# A nanobody at the surface of FliW

The target was the flagellar assembly factor FliW from Eubacteriales.

Target sequence: MQINTEPFGAIEIHEEDVITFPEGIPGFEELRRFTLLSMGEGFVNFFWLQSLERPEICFVVTDPFVIYNGYEVKLEDADVEFLGITSPDTVLTLVVVVIPEDPRDIRVNLKAPLIINVEKKLGKQVLQQDESLPIRYYLNR

Starting nanobody, numbered sequentially along its chain: QLQLVESGGGLVQAGGSMRLSCAASRNIILTYMGWHRQAPGKQRELVAKILGERINYADSVKGRFTISRDNTKNTVYLQMNSLKVEDTAVYYCAAFSGGSTPDYWGQGTQVTVSS

A model of the two together, with the target as the first chain:
Amino acid sequence: MQINTEPFGAIEIHEEDVITFPEGIPGFEELRRFTLLSMGEGFVNFFWLQSLERPEICFVVTDPFVIYNGYEVKLEDADVEFLGITSPDTVLTLVVVVIPEDPRDIRVNLKAPLIINVEKKLGKQVLQQDESLPIRYYLNR
Amino acid sequence: QLQLVESGGGLVQAGGSMRLSCAASRNIILTYMGWHRQAPGKQRELVAKILGERINYADSVKGRFTISRDNTKNTVYLQMNSLKVEDTAVYYCAAFSGGSTPDYWGQGTQVTVSS
Repeated sequence: MQINTEPFGAIEIHEEDVITFPEGIPGFEELRRFTLLSMGEGFVNFFWLQSLERPEICFVVTDPFVIYNGYEVKLEDADVEFLGITSPDTVLTLVVVVIPEDPRDIRVNLKAPLIINVEKKLGKQVLQQDESLPIRYYLNR
Repeated sequence: QLQLVESGGGLVQAGGSMRLSCAASRNIILTYMGWHRQAPGKQRELVAKILGERINYADSVKGRFTISRDNTKNTVYLQMNSLKVEDTAVYYCAAFSGGSTPDYWGQGTQVTVSS
């Protein structure tokens, strides 16, 4: 299927590459369909989370297990049911990267991961109850 | 549909190393990828699988084999070190679209470890 993106123009994606966020993402609740795109060489663990509804809306995401020692995600029973999770093997965890003008301030929110069931192609941003998880975890400091 | 093509198999002496590659026909970021093997007269068995940083190895290869992926090339690798004669098998690249069993398989590549 062909989708429009502002940064990349029209691109071809497969239907299996579409992730549905039934409640959207906080601050963008109207955006419910996304796809993940590689950022290219040198950014192996970073991805674009591209909206299918608004070509100009694209988040940078990364794998928190690569950047934070001992990172753990707790899912409540309601979140497990909402996402249709039947096995941890089908769960992909990503965090949103904030890229400000000063690269020393590049950071992730470890308290609010995106949880994706790759089997059902369902996603949700799930606020973690662990108060020790930083909302601002800096990658270049 | 997802097509998987293995390469890198062949003949190697015991104690040697070999790297297998699996090229996927499309983006595999959301795909749980893995390697299985089938020795003569045995059932096909999981060797390793990977999704993001979630990696699982069969006990028989743990510490000797390393699975990795390059999402920019849609490619999965199996680095096999300290090879043993019992590692001789046809190695298959596999993809899990969901569930615990693979939905897509490559054609297989023969790995033969000689003493």

All structures and outcomes here were computed rather than measured, and experiments might tell a different story.

## CDR3 and CDR2 beside the target's loops

The first candidate carried G99S in CDR3, where the binder's glycine made a backbone hydrogen bond to target E119. Computed binding stayed about level, and the starting design remained the baseline. The serine only grazed E119, and binder E53 lost contact with target D63, which suggested that neither interaction mattered much.

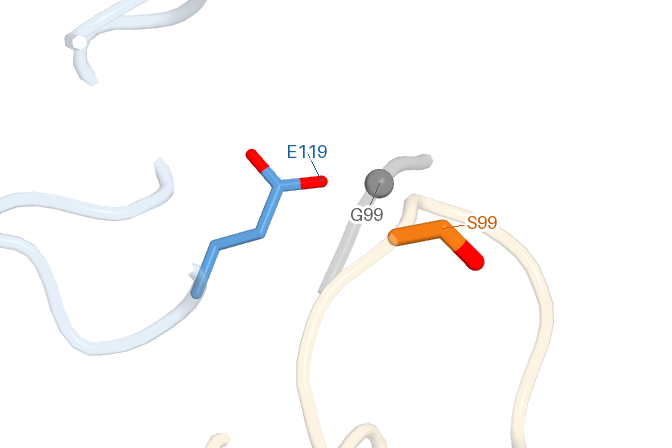
G99S beside target E119, with the old side chain in gray, the new one in orange and target residues in blue. Dashes in these pictures mark polar contacts in a single prediction; the discussion ignores those that don't recur across predictions.

The next candidate paired R54K in CDR2 with G98D in CDR3. Binder R54 lay against target P88 and D89 and hydrogen-bonded to the P88 backbone, while G98 scarcely reached target E119. The pair was predicted to be harmless but offered no gain, and it was not kept. The lysine bonded to the backbone of target V91 instead, and the aspartate only brushed target T90 and E119. One backbone bond may have stood in for another.

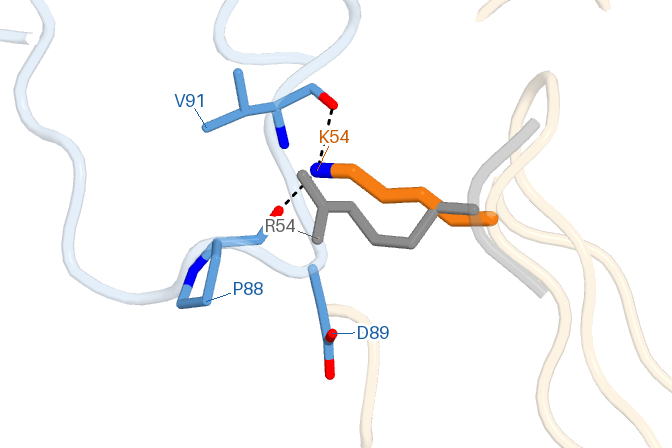
R54K with target P88, D89 and V91.

## CDR1 and the acidic patch at target E16 and D17

R26H in CDR1 was combined with R54L. Binder R26 rested on target H14 and formed salt bridges with E16 and D17, while R54 held the target loop at P88 and D89. The result was a large predicted loss, and the baseline stood. The candidate could not be placed reliably on FliW, so its new contacts were unknown. Histidine is shorter than arginine and mostly uncharged, and a leucine side chain cannot donate a hydrogen bond, so either swap could have contributed.

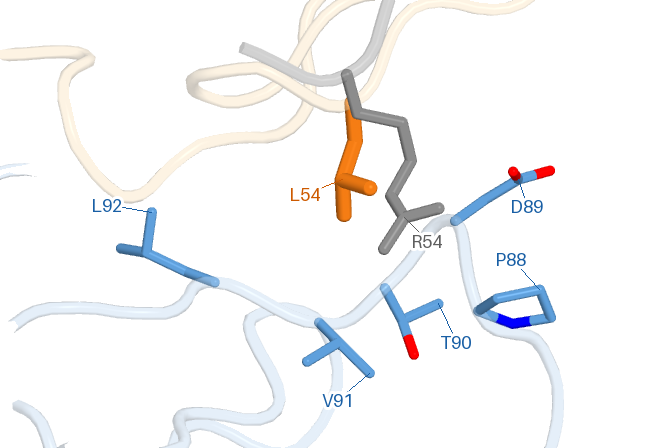
R54L with target P88, D89, T90, V91 and L92.

Another candidate joined R26H to K49Y in CDR2, replacing both the arginine at the acidic patch and a lysine that formed a salt bridge with target D89. Computed binding went down sharply, and both swaps were dropped. Again no dependable binding geometry emerged. Removing positive charge opposite separate acidic sites was a plausible cause, although the share of each swap could not be determined.

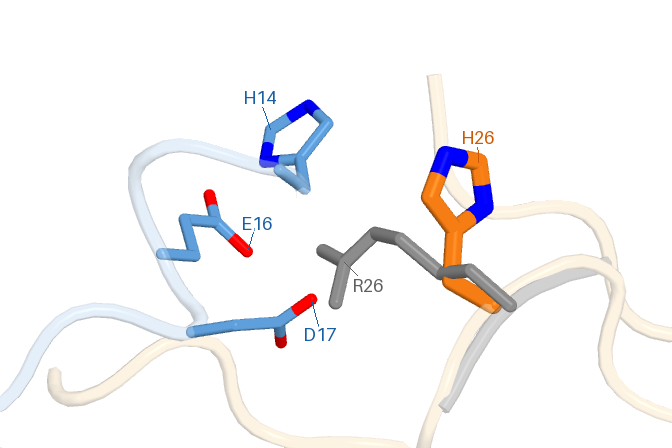
R26H with target H14, E16 and D17, the variant laid onto the earlier design's pose.

R26Q came with Y104W, at a CDR3 tyrosine that lightly touched target E16, one of the partners of binder R26. This candidate underperformed badly in silico and was set aside. Its position on the target was also uncertain. Glutamine can form hydrogen bonds but has no charge for a salt bridge. The loss of R26 was common to all three failures and was the likeliest explanation, though it was never tested alone.

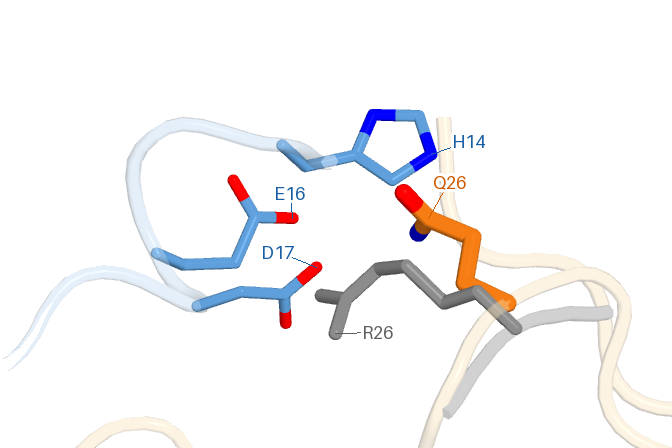
R26Q with target H14, E16 and D17.

T31R in CDR1 was tried together with G98S. Binder T31 had no stable contact with FliW, and G98 sat at the fringe of target E119. The pair brought a predicted gain and became the baseline. R31 formed a salt bridge with target E16, and S98 settled against E119. A long, positive side chain probably suited the acidic patch where threonine could not reach it, but the serine's added contact may also have helped.

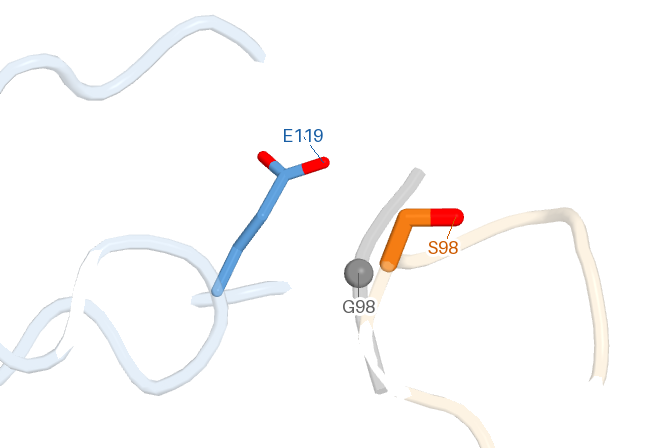
G98S beside target E119.

## CDR2 and CDR3 around target D63, D89 and E119

E53M replaced a CDR2 glutamate that leaned on F65 and V66 in a target helix, close to the like charge of target D63. Computed binding hardly moved, so the glutamate stayed. Methionine kept the helix contacts without the charge, and binder G99 regained its backbone hydrogen bond to target E119. The apparent repulsion therefore seemed to have cost little.

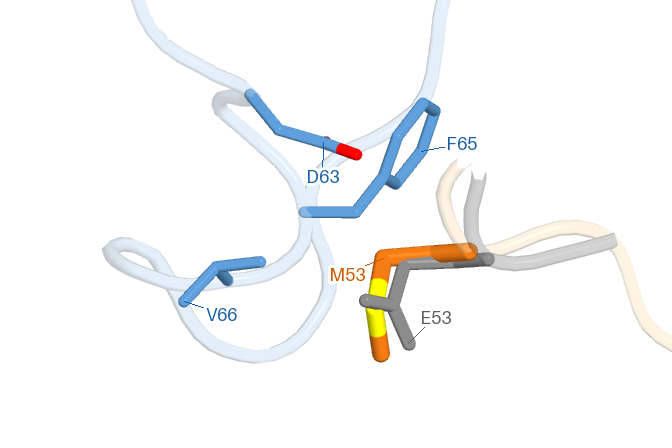
E53M with target D63, F65 and V66.

R54K was then paired with S98D. In the baseline, binder R54 gripped the target loop at P88 and D89, and S98 touched target E119. The candidate performed about as well as the baseline in silico and was not adopted. K54 kept the bond to the P88 backbone and lay against target D89 and V91, while D98 stayed on E119 despite their matching charges. Binder Y32 gained a hydrogen bond to the D89 backbone, and binder L51 lost contact with target T90, small changes that may have balanced.

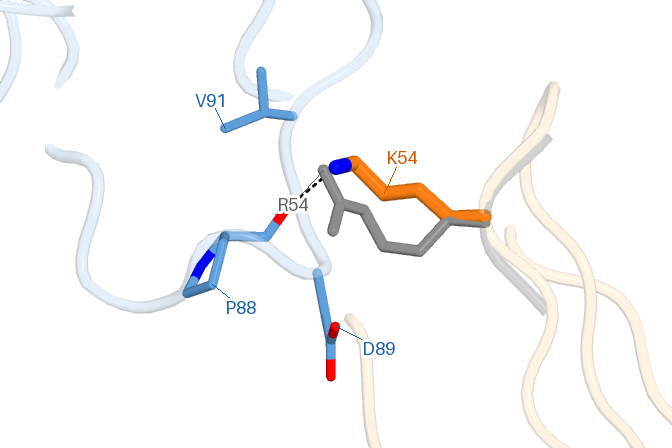
R54K beside target P88, D89 and V91.

S98D was also made alone, at the same serine resting on target E119. It was predicted to be harmless, with no benefit, and S98 was retained. The aspartate again touched E119, and binder L51 again parted from target T90. Neighboring carboxylates seemed tolerable here, perhaps because water screened them.

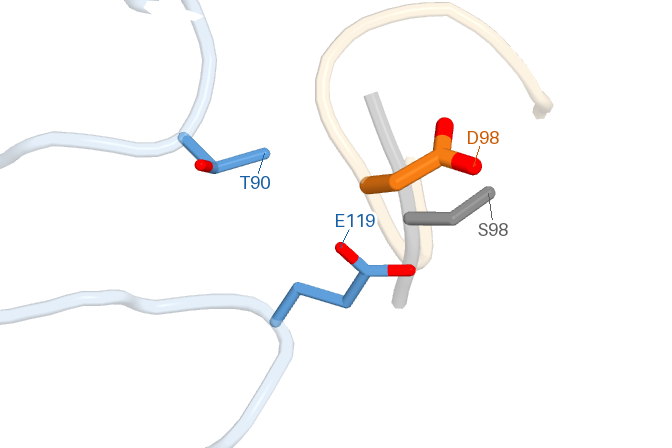
S98D with target T90 and E119.

Two CDR3 swaps, G99S and P102V, followed. Binder G99 now only skimmed target T90 and E119, and P102 had no lasting contact with FliW. Computed binding went up, and both swaps entered the baseline. S99 lay against target D89, while V102 still had no steady partner. Elsewhere, hydrogen bonds involving backbone formed from binder Y32, R54 and N71 to target D89, V91 and S38, respectively. Binder K49 lost its salt bridge, and binder L51 and E53 let go of target T90 and V66. Since G99S alone had been neutral in the starting design, removing the rigid proline may have let the loop resettle, but the contacts did not establish this.

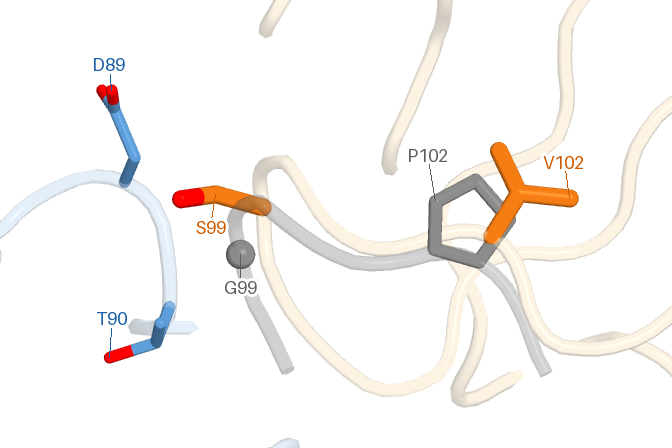
G99S and P102V with target D89 and T90.

R54K was next tested by itself. By then the binder's arginine bonded to the backbone of target P88 and V91 and touched D89. There was neither a predicted gain nor a loss, and the baseline was unchanged. Lysine preserved the P88 bond and the D89 contact but gave up the V91 bond, which thus appeared dispensable.

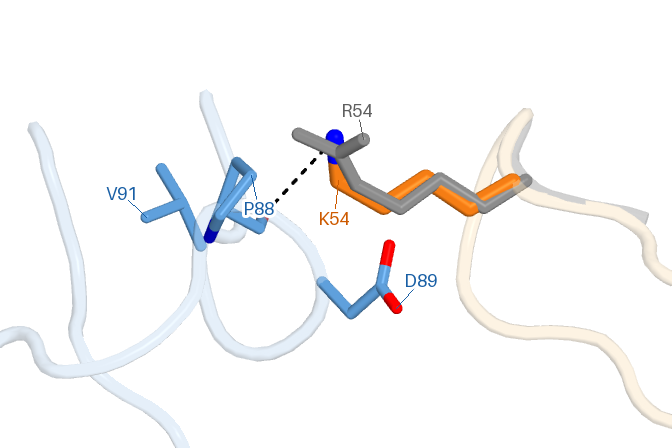
R54K near target P88, D89 and V91.

## CDR1 between target L36 and D89

L30M was combined with R54N. Binder L30 nestled against target D17, I19, L36 and K121, while R54 bonded to the backbone of target P88 and V91. The candidate roughly matched the baseline in silico and was not carried forward. M30 exchanged D17 for target V118, N54 kept only the V91 bond, and binder N71 lost its bond to target S38. Methionine seemed an adequate nonpolar substitute, and position 54 apparently managed with an uncharged hydrogen-bond donor.

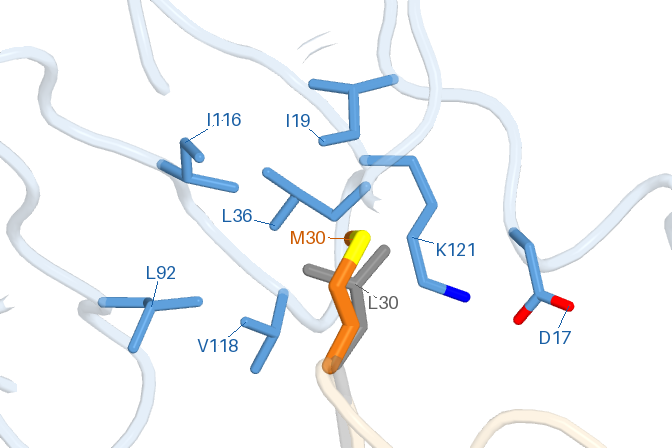
L30M with target D17, I19, L36, L92, I116, V118 and K121.

Y32N changed a CDR1 tyrosine that pressed against target D89 and hydrogen-bonded to its backbone. The swap was predicted to be helpful and joined the baseline. Asparagine kept the backbone bond, binder K49 recovered its salt bridge with D89, and binder I29 reached target S38. In exchange, binder L30, R54 and N71 lost their links to target K121, V91 and S38, respectively. The smaller side chain may have left room for the lysine to approach D89 while still satisfying the target backbone.

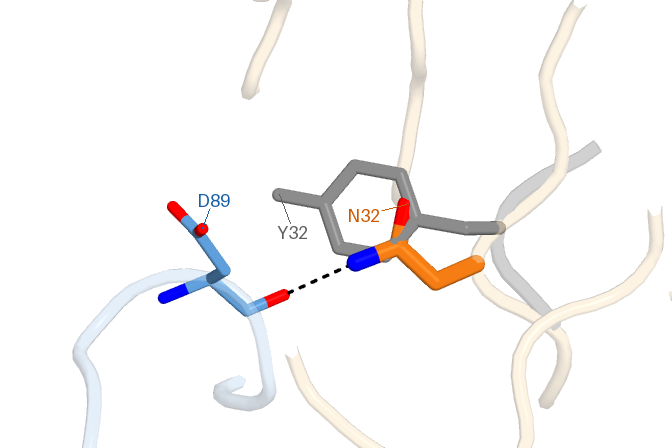
Y32N beside target D89.

## The CDRs at target E16, E119 and F47

D103K reversed the charge of a CDR3 aspartate that sat near the similarly charged target E16. Computed binding was essentially unchanged, and D103 remained. The lysine formed a salt bridge with E16, and binder Y104 came to rest on the same residue. Because binder R26 and R31 already paired with E16, more positive charge there may have had little to add.

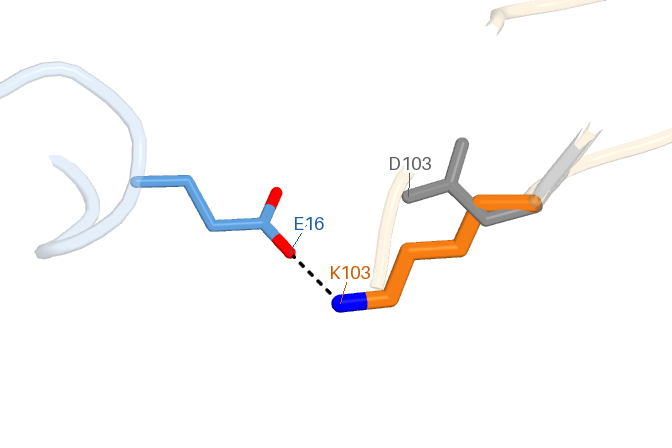
D103K beside target E16.

G52F in CDR2 and S98Y in CDR3 were introduced together. Binder G52 made only glancing contact with target D63 and L92, and S98 lay on target E119. The pair was predicted to be very harmful and was discarded. F52 met target L92 and V118, Y98 met target T90 and E119, and binder R54 gained bonds to the target backbone. However, binder N32 lost its hydrogen bond to target D89, and K49 lost both its contact and its salt bridge there. One or both rings may have shifted the binder enough to disturb this polar site.

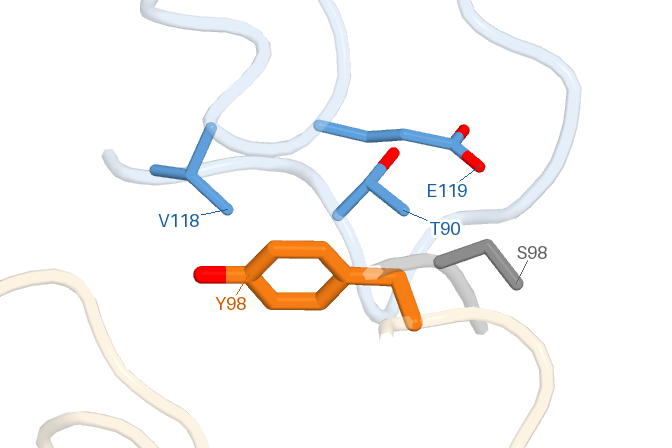
S98Y with target T90, V118 and E119.

I29W was paired with N56Y. Binder I29 in CDR1 fitted against L36, L37, S38 and F47 on the target's strands, while N56 in CDR2 just reached target D89. The candidate underperformed in silico, leaving the baseline in place. W29 retained only L36 and F47, and Y56 found no stable partner. The broad, flat tryptophan probably matched this surface less well than the compact isoleucine, though an effect of N56Y could not be excluded.

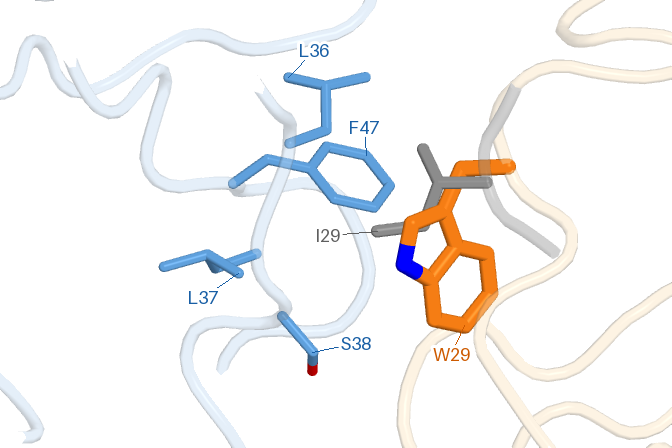
I29W with target L36, L37, S38 and F47.

## The interface as a whole

The best design of the series carried T31R, Y32N, G98S, G99S and P102V. It far outperformed the starting design in silico, and its interface was predicted with confidence.

Final sequence: QLQLVESGGGLVQAGGSMRLSCAASRNIILRNMGWHRQAPGKQRELVAKILGERINYADSVKGRFTISRDNTKNTVYLQMNSLKVEDTAVYYCAAFSSSSTVDYWGQGTQVTVSS

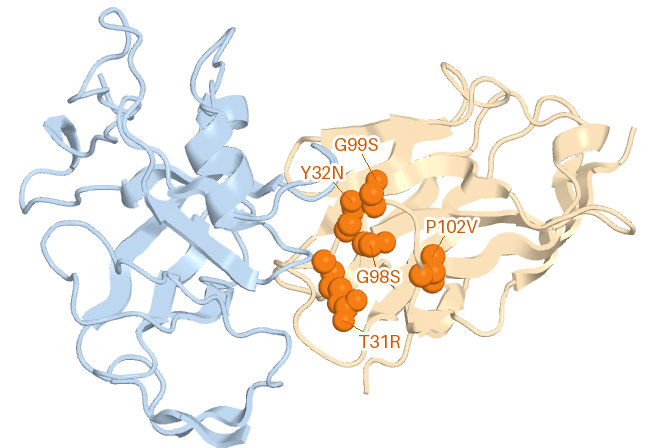
The final complex, with the target in pale blue, the binder in pale orange and the side chains that differ from the start as orange spheres.

The predictions favored a binder that met the acidic loops of FliW with well-placed positive charges and hydrogen bonds. At target E16 and D17, that meant an arginine at binder position 26, joined by R31 on E16. Around target D89, it meant a lysine at 49 and small polar neighbors: N32 bonded to the backbone, and S99 bonded to target S87 and D89 in the final model. Binder position 54 accepted arginine, lysine or asparagine, each able to donate a hydrogen bond to the target backbone.

Between these sites, the favored design used aliphatic side chains of moderate size. Binder I29 covered the target strands around L36 and F47, leucine or methionine at 30 met target I19 and L36, and binder L51 lay on target T90, V91, L92 and V118.

The predictions argued against replacing binder R26, and against bulky aromatic pairs at 52 and 98 or at 29 and 56, although all of this evidence came from double swaps. Relieving like charges at binder 53 or 103 brought no computed benefit, and extra contacts did not by themselves signal stronger predicted binding.